Client: The target is a DUF1292 domain-containing protein from Pedobacter, possibly just one domain of it: MADLKTEFSVEFEGETIPVIITEVENDDDSIFIVDIPGQENFEIFLSEDDMWVTNDEVTADEDLIFLIGDKFESLQP

The starting antibody Fv is: VH: QVQLVQSGAEVKKPGASVKVSCKAFGYTFTTYAIHWVRQAPGQGLEWVGWILIYSGRTNYAQKFQGRVTMTRDTSISTAYMELSRLRSDDTAVYYCARYDFKYRRTDIWGQGTMVTVSS VL: DIQMTQSPSSVSASVGDRVTIACRASESIRNALNWYQQRPGKAPQLLIYAADNLQSGVPSRFSGSGSGTDFTLTINSLQPEDFATYYCQQIKHYPRTFGGGTKLEIK

Predicted starting complex, target first:
Amino acid sequence: MADLKTEFSVEFEGETIPVIITEVENDDDSIFIVDIPGQENFEIFLSEDDMWVTNDEVTADEDLIFLIGDKFESLQP
Amino acid sequence: QVQLVQSGAEVKKPGASVKVSCKAFGYTFTTYAIHWVRQAPGQGLEWVGWILIYSGRTNYAQKFQGRVTMTRDTSISTAYMELSRLRSDDTAVYYCARYDFKYRRTDIWGQGTMVTVSS
Amino acid sequence: DIQMTQSPSSVSASVGDRVTIACRASESIRNALNWYQQRPGKAPQLLIYAADNLQSGVPSRFSGSGSGTDFTLTINSLQPEDFATYYCQQIKHYPRTFGGGTKLEIK
């Protein structure tokens, strides 16, 4: 199984932020790792309330995380 | 020309539901979110939640989870907020506001809808 | 939830005065803070976004400053139309909490 990379950008706080999401597939699950400038990579997932969230300690705003996840979904086949 | 126009005042009894509408004019409705904010008489502003118009995804303040439903009809550029199991402390003016993720601001507000809950 | 503490809760001032209003967040929100003006019986109107950016159409006598936990709205040379209630709001975390408001009254 190969890791899948999706590259895109989002508009946030008047800036264009480049995003790379690496989907790390294992047998039954996928892990989504976000790479954005200025911070360490972090995992995102959909909560039970259908919101993109992270359990990692990050400086990224919750709006940015949601926007990243929402845009990622829109780009999937 | 850019504006949000809300439905008229409502008077409800405890236990009922109310559905407030918010119609958008003069901008591309689907590229923004709509926030809902309420204000009890003589009190401050309280964030209720938001809806991302394109996807329909919502986020509600925990206090309203299970009682509020936010929806939209993109064909008529209208957002809705429905609040159920009303009680007297839900009496407030309910505002919708356009939210722009690019600048992180609520720049256009509706005129407000008074909802009065009394027995 | 992030608590937003606004002070003072009310202030009396005269036309021409300089007024400052403070807003403190219970944890760092970087610059994710907006300021609103609400005149009696009207919807709120955005004044300042991202702590220090003046919204289009807002007079230059309004300014915002601060980052992290401590923020200030300043009104230079107060005008009659500035007598209203002012709210801060943090937008870093959900729920999007507001400060309790500051009522600016004519002296």
């Amino acid at each position: 199984m190969a890791d899948l990379k999706t590259e895109f950008s989002v508009e946030f706080e008047g800036e264009t932020i480049p995003v790379i999401i690496t989907e790390v597939e294992n047998d039954d699950d996928s892990i989504f790792i976000v790479d954005i400038p200025g911070q360490e990579n972090f995992e995102i997932f959909l909560s039970e309330d259908d919101m993109w969230v992270t359990n990692d300690e990050v400086t990224a705003d919750e709006d940015l995380i949601f926007l990243i996840g929402d845009k990622f979904e829109s780009l999937q086949p | 020309q850019v504006q949000l126009v809300q439905s008229g005042a409502e008077v409800k009894k405890p236990g009922a539901s109310v559905k407030v509408s918010c119609k958008a004019f003069g901008y591309t409705f689907t590229t923004y979110a709509i926030h809902w904010v309420r204000q009890a008489p003589g009190q401050g502003l309280e964030w209720v939640g938001w809806i991302l118009i394109y996807s329909g995804r919502t986020n509600y303040a925990q206090k309203f989870q299970g009682r509020v439903t936010m929806t939209r009809d993109t064909s008529i550029s209208t957002a809705y907020m429905e609040l159920s199991r009303l009680r007297s402390d839900d009496t407030a003016v309910y505002y919708c506001a356009r939210y722009d993720f690019k600048y992180r601001r609520t720049d256009i507000w509706g005129q407000g809808t008074m909802v009065t809950v009394s027995s | 939830d992030i608590q937003m503490t606004q002070s003072p809760s009310s202030v009396s001032a005269s036309v021409g005065d300089r007024v400052t209003i403070a807003c403190r967040a219970s944890e760092s929100i970087r610059n994710a803070l907006n300021w609103y003006q609400q005149r009696p019986g009207k919807a709120p109107q955005l004044l300042i976004y991202a702590a220090d950016n003046l919204q289009s159409g807002v007079p230059s006598r309004f300014s915002g400053s601060g980052s992290g936990t401590d923020f200030t709205l300043t009104i230079n040379s107060l005008q009659p139309e500035d007598f209203a209630t002012y709210y801060c709001q943090q937008i870093k975390h959900y729920p999007r909490t507001f400060g309790g408001g500051t009522k600016l009254e004519i002296k």

What is the site like?

Consultant: It is strongly acidic. The target presents Glu13, Asp50 and Asp61 on loops and Glu62, Asp63, Asp70 and Glu73 on a helical stretch, alongside hydrophobic Phe12, Met51, Phe66 and Leu67. All structures and outcomes here are computed rather than measured. Numbering runs sequentially along each chain.

Client: The first trial is heavy Lys102→Tyr, in CDR-H3. How does it fare?

Consultant: It is superior to the start by the score and becomes the working design. Lysine rests against target Glu11 and makes backbone hydrogen bonds with Glu13 and Gly14. Tyrosine keeps the Glu11 and Glu13 contacts, and both packs against Gly14 and hydrogen-bonds to its backbone. The ring probably covers this turn more fully.

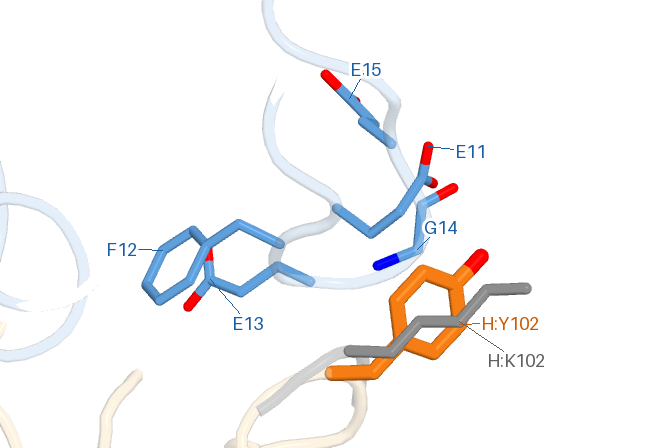
Heavy Lys102→Tyr, with the old side chain gray, the new one orange and target Glu11 through Glu15 blue. Each close-up shows one of several predicted models, with close polar atoms joined by dashes; some don't hold up in repeat predictions, and the text doesn't count them.

Client: What about its neighbor, heavy Phe101→Val?

Consultant: By the score, that is far inferior. Phenylalanine lies against target Asp63 and Leu67, while valine yields no reliable binding arrangement. A short, branched side chain presumably cannot reach the helix.

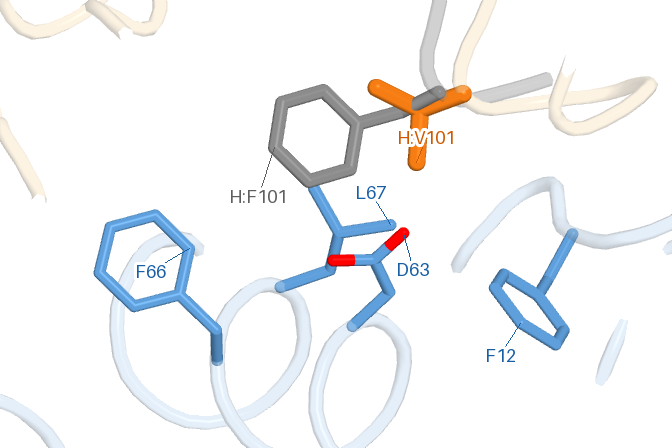
Heavy Phe101→Val beside target Phe12, Asp63, Phe66 and Leu67.

Client: And light Lys92→Arg, in CDR-L3?

Consultant: This change is superior by the score and carries forward. Both residues form a salt bridge with target Asp61, though the hydrogen bonds to the Thr59 and Glu62 backbones disappear. Arginine's broad charged group may suit the carboxylate better, but heavy-chain contacts also shift, so the cause is uncertain.

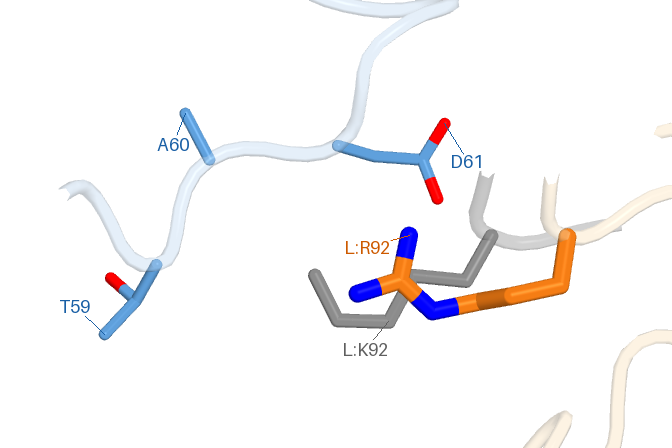
Light Lys92→Arg beside target Thr59, Ala60 and Asp61.

Client: What does heavy Leu52→His do in CDR-H2?

Consultant: It is inferior by the score, so leucine stays. In the working design leucine touches target Asp70, whereas histidine meets Phe66. Heavy Ser55 loses its hydrogen bond to target Asp70, and packing against Leu46 and Ser74 goes too. The polar ring may unsettle how the loop sits.

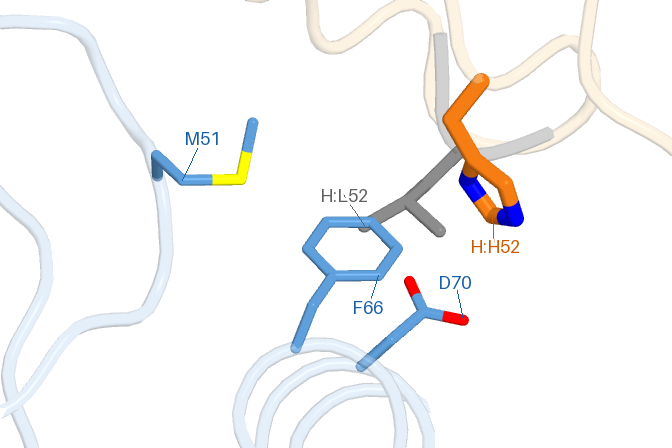
Heavy Leu52→His near target Met51, Phe66 and Asp70.

Client: How about heavy Thr58→Ala, in the same loop?

Consultant: Alanine is superior by the score and joins the working design. Either residue only grazes target Asp49 and Met51, and light Tyr94 loses a backbone hydrogen bond to target Glu62. The contacts do not explain this gain.

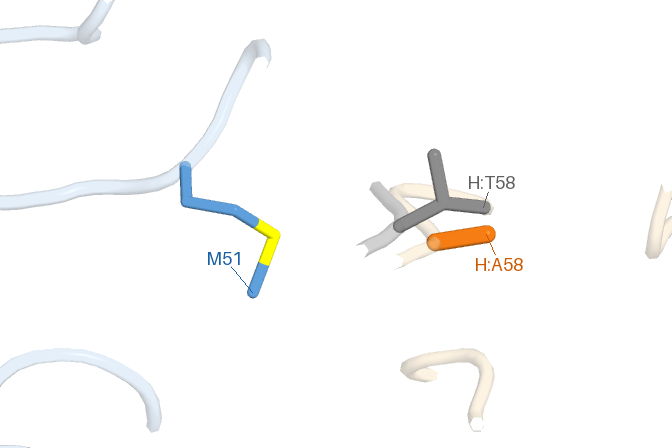
Heavy Thr58→Ala near target Met51.

Client: Next door, what happens with heavy Arg57→Val?

Consultant: The result is far inferior by the score. Arginine packs against target Leu46 and Asp50 and forms salt bridges with Asp50 and Glu73. With valine, the antibody cannot be placed with confidence, plausibly because both reach and positive charge are gone.

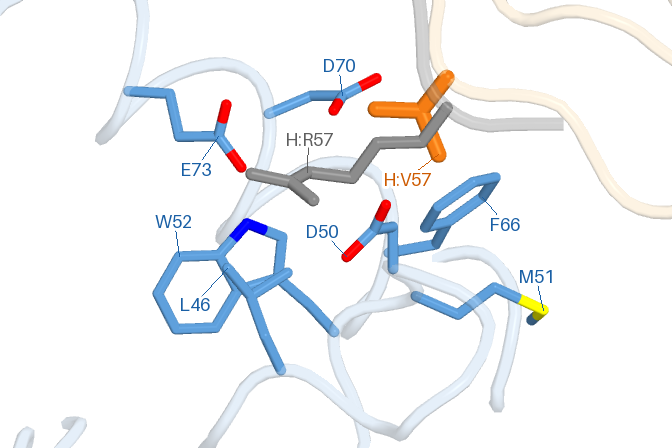
Heavy Arg57→Val among target Leu46, Asp50, Phe66 and Glu73.

Client: And heavy Tyr54→Glu, also in CDR-H2?

Consultant: That one is inferior by the score. Tyrosine leans on target Glu73 and Ser74, and glutamate keeps only Ser74. Although light His93 gains a hydrogen bond to target Glu62, a negative charge near Asp70 and Glu73 is probably repelled.

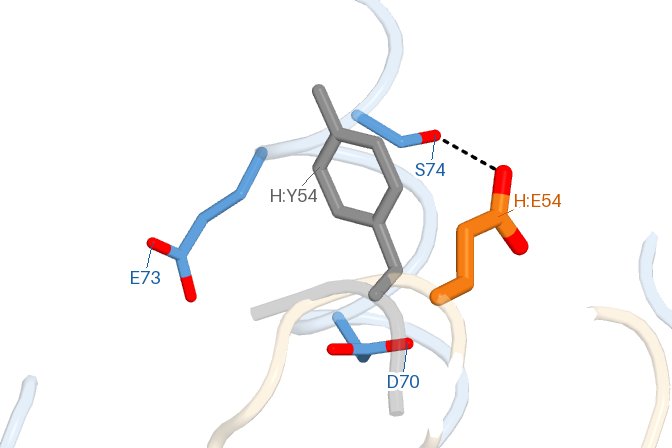
Heavy Tyr54→Glu beside target Asp70, Glu73 and Ser74.

Client: What about heavy Tyr54→Thr?

Consultant: It is about level by the score, and the working design keeps tyrosine. Threonine gives up the ring's packing and merely brushes target Asp70 and Ser74. This suggests that the packing matters little and that glutamate's trouble is its charge.

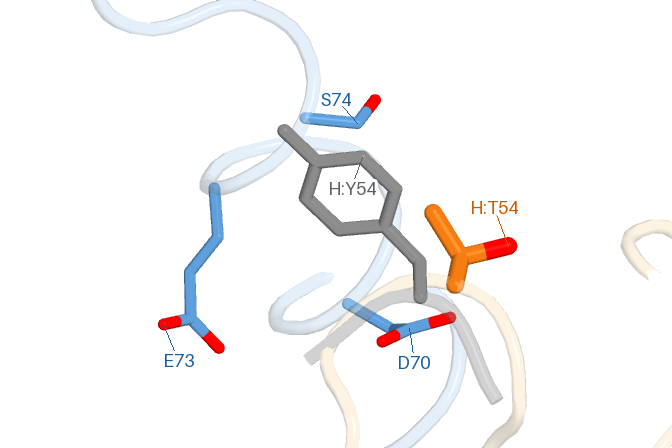
Heavy Tyr54→Thr beside target Asp70, Glu73 and Ser74.

Client: How does heavy Arg57→Leu compare with the working design?

Consultant: Leucine is far inferior by the score, and no dependable complex emerges. It is longer than valine, but hydrocarbon alone apparently cannot replace arginine's pairing with target Asp50 and Glu73.

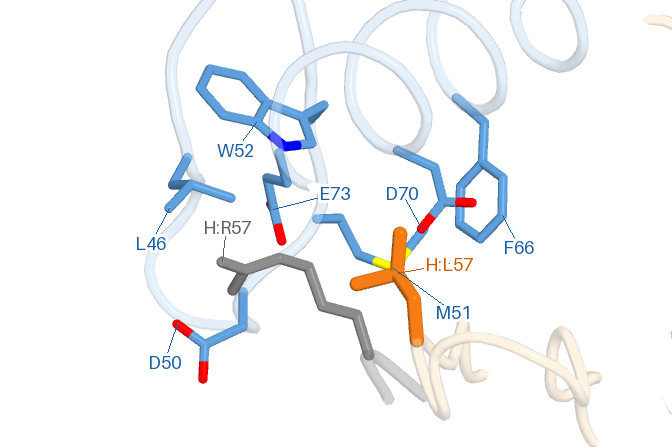
Heavy Arg57→Leu among target Leu46, Asp50, Phe66 and Glu73.

Client: And an aromatic ring there, heavy Arg57→Phe?

Consultant: By the score, it too is far inferior. The ring settles against target Asp50, Met51 and Phe66, but the salt bridges vanish, and heavy Trp50 loses contact with target Met51. The new packing seems a poor exchange for the charge.

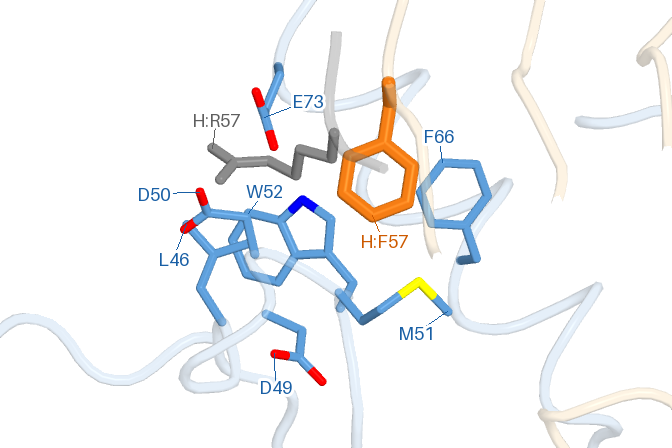
Heavy Arg57→Phe among target Asp50, Met51, Phe66 and Glu73.

Client: Back in CDR-H3, what comes of heavy Arg104→Phe?

Consultant: This variant is far inferior by the score. Arginine lies against target Phe12 and Glu13 and makes salt bridges with Glu13, Asp61 and Asp63. Phenylalanine gives no trustworthy placement, probably because it leaves that acidic cluster without its central countercharge.

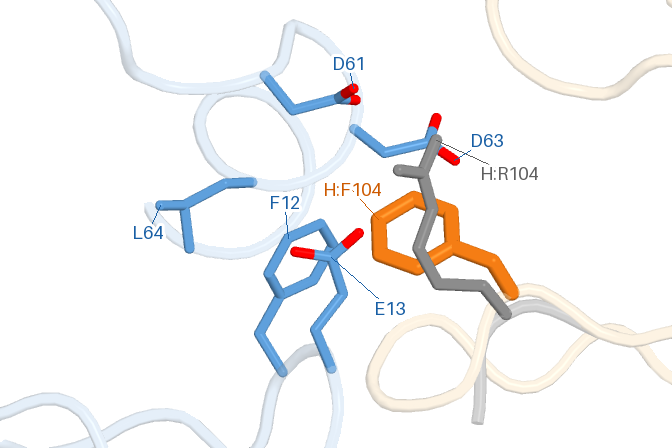
Heavy Arg104→Phe laid onto the working design's pose, with target Phe12, Glu13, Asp61 and Asp63.

Client: What about heavy Phe101→Met?

Consultant: Methionine is far inferior by the score. In the current working design, phenylalanine contacts target Phe12, Asp63 and Leu67, and its backbone hydrogen-bonds to that of Glu13. Methionine retains only Asp63 and Leu67. Taken with valine, this suggests that the spot needs the ring's size and shape as well as hydrophobicity.

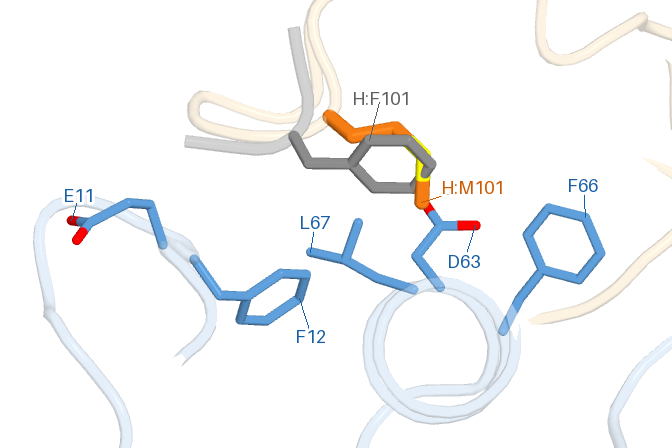
Heavy Phe101→Met beside target Phe12, Asp63 and Leu67.

Client: How does heavy Tyr99→His do, in the same loop?

Consultant: It comes out far inferior by the score. Tyrosine touches target Asp63 and hydrogen-bonds to it, whereas histidine makes no lasting contact with the target. The smaller ring likely falls short of the carboxylate.

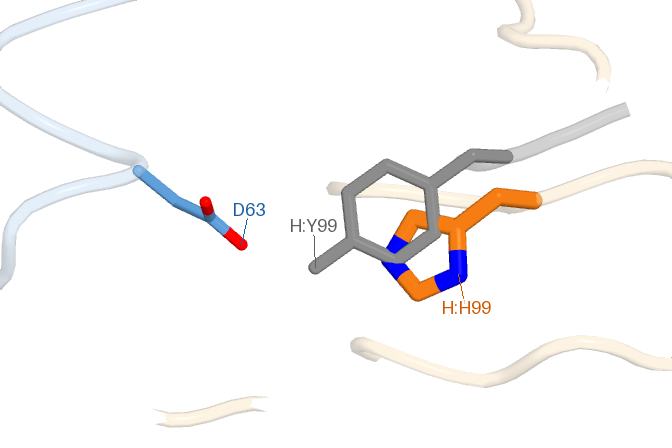
Heavy Tyr99→His near target Asp63.

Client: And heavy Tyr99→Asp?

Consultant: Again the change is far inferior by the score. Aspartate loses the hold on target Asp63 and finds no other steady partner. Repulsion may contribute, but the missing reach and hydrogen bond would account for both replacements.

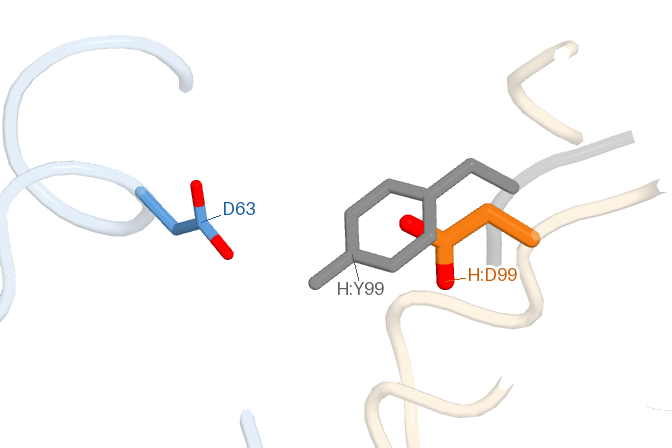
Heavy Tyr99→Asp near target Asp63.

Client: What does heavy Arg104→Tyr give?

Consultant: A design far inferior by the score, with no convincing bound arrangement. Tyrosine can donate a hydrogen bond, but like phenylalanine it is neutral, and it seems unable to stand in for the salt bridges to target Glu13, Asp61 and Asp63.

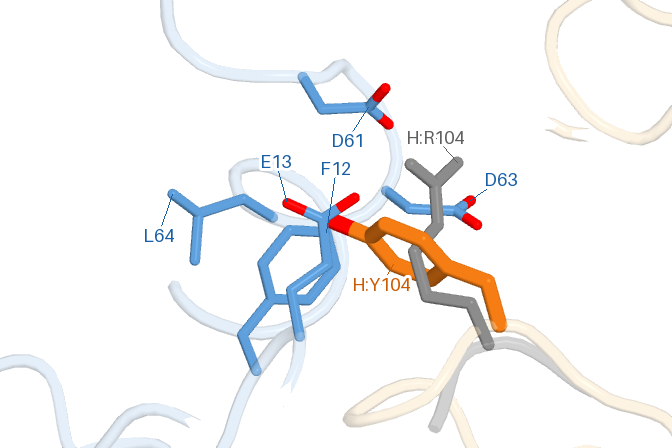
Heavy Arg104→Tyr laid onto the working design's pose, with target Phe12, Glu13, Asp61 and Asp63.

Client: How about a polar residue, heavy Arg57→Asn?

Consultant: Asparagine is far inferior by the score, so arginine remains. The prediction settles on no clear complex. Being short and uncharged, asparagine presumably cannot span target Asp50 and Glu73, and every replacement tried here lacks the positive charge.

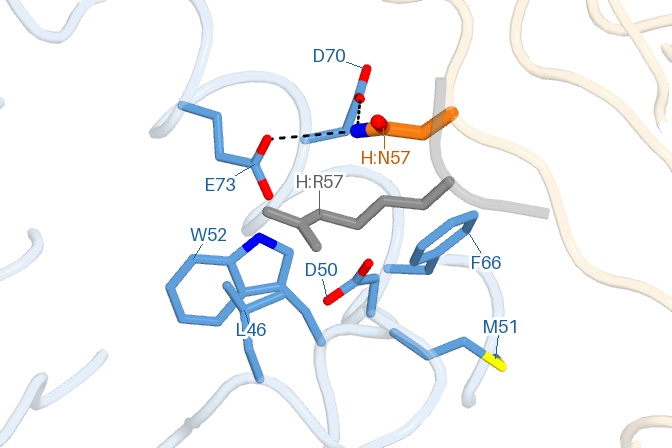
Heavy Arg57→Asn among target Leu46, Asp50, Phe66 and Glu73.

Client: And light Arg96→Ser, in CDR-L3?

Consultant: Serine is superior by the score and is kept. Arginine's salt bridge with target Asp63 goes, and serine has no stable target contact. Meanwhile heavy Trp50 trades packing on target Met51 for Asp63, and heavy Arg57 gains a hydrogen bond to the target's Asp50 backbone. Since heavy Tyr99 and Arg104 already engage target Asp63, a smaller residue may let the neighbors fit better at little cost.

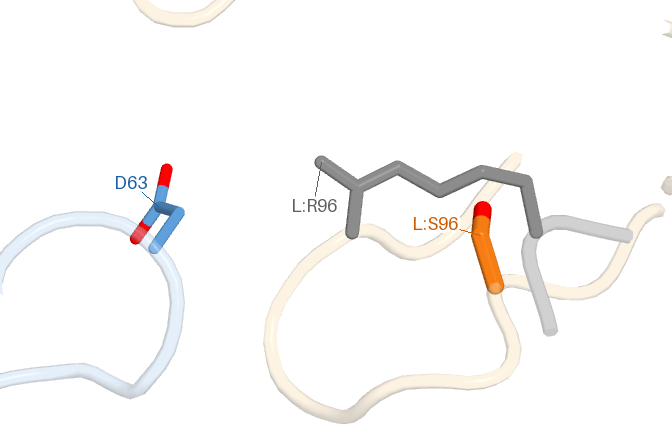
Light Arg96→Ser near target Asp63.

Client: Which design is best overall?

Consultant: The one combining heavy Thr58→Ala and Lys102→Tyr with light Lys92→Arg and Arg96→Ser. It is far superior to the start by the score, and its interface is predicted with confidence. Its sequence is: VH: QVQLVQSGAEVKKPGASVKVSCKAFGYTFTTYAIHWVRQAPGQGLEWVGWILIYSGRANYAQKFQGRVTMTRDTSISTAYMELSRLRSDDTAVYYCARYDFYYRRTDIWGQGTMVTVSS VL: DIQMTQSPSSVSASVGDRVTIACRASESIRNALNWYQQRPGKAPQLLIYAADNLQSGVPSRFSGSGSGTDFTLTINSLQPEDFATYYCQQIRHYPSTFGGGTKLEIK

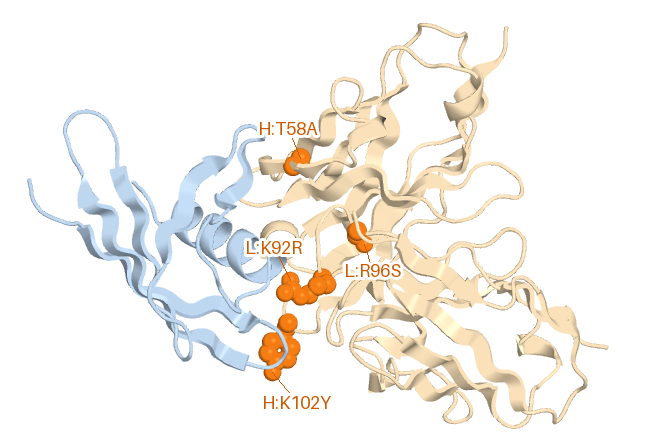
The whole final complex, with the target pale blue, the binder pale orange and side chains that differ from the start as orange spheres.

Client: So what does this target want from a binder?

Consultant: The predictions favor long, positive side chains placed at particular target acids: heavy Arg57 by Asp50 and Glu73, heavy Arg104 among Glu13, Asp61 and Asp63, and light Arg92 at Asp61. They also favor aromatic rings in CDR-H3, with heavy Tyr99 hydrogen-bonding to target Asp63, heavy Phe101 against target Phe12 and Leu67, and heavy Tyr102 over the target's Gly14 turn.

Around that core, they prefer leucine to histidine at heavy 52, and small residues at heavy 58 and light 96, while heavy 54 accepts tyrosine or threonine. They disfavor neutral replacements at heavy 57 or 104, smaller side chains at heavy 99 or 101, and an acid at heavy 54. Even on so acidic a surface, light 96 suggests that not every salt bridge helps predicted binding.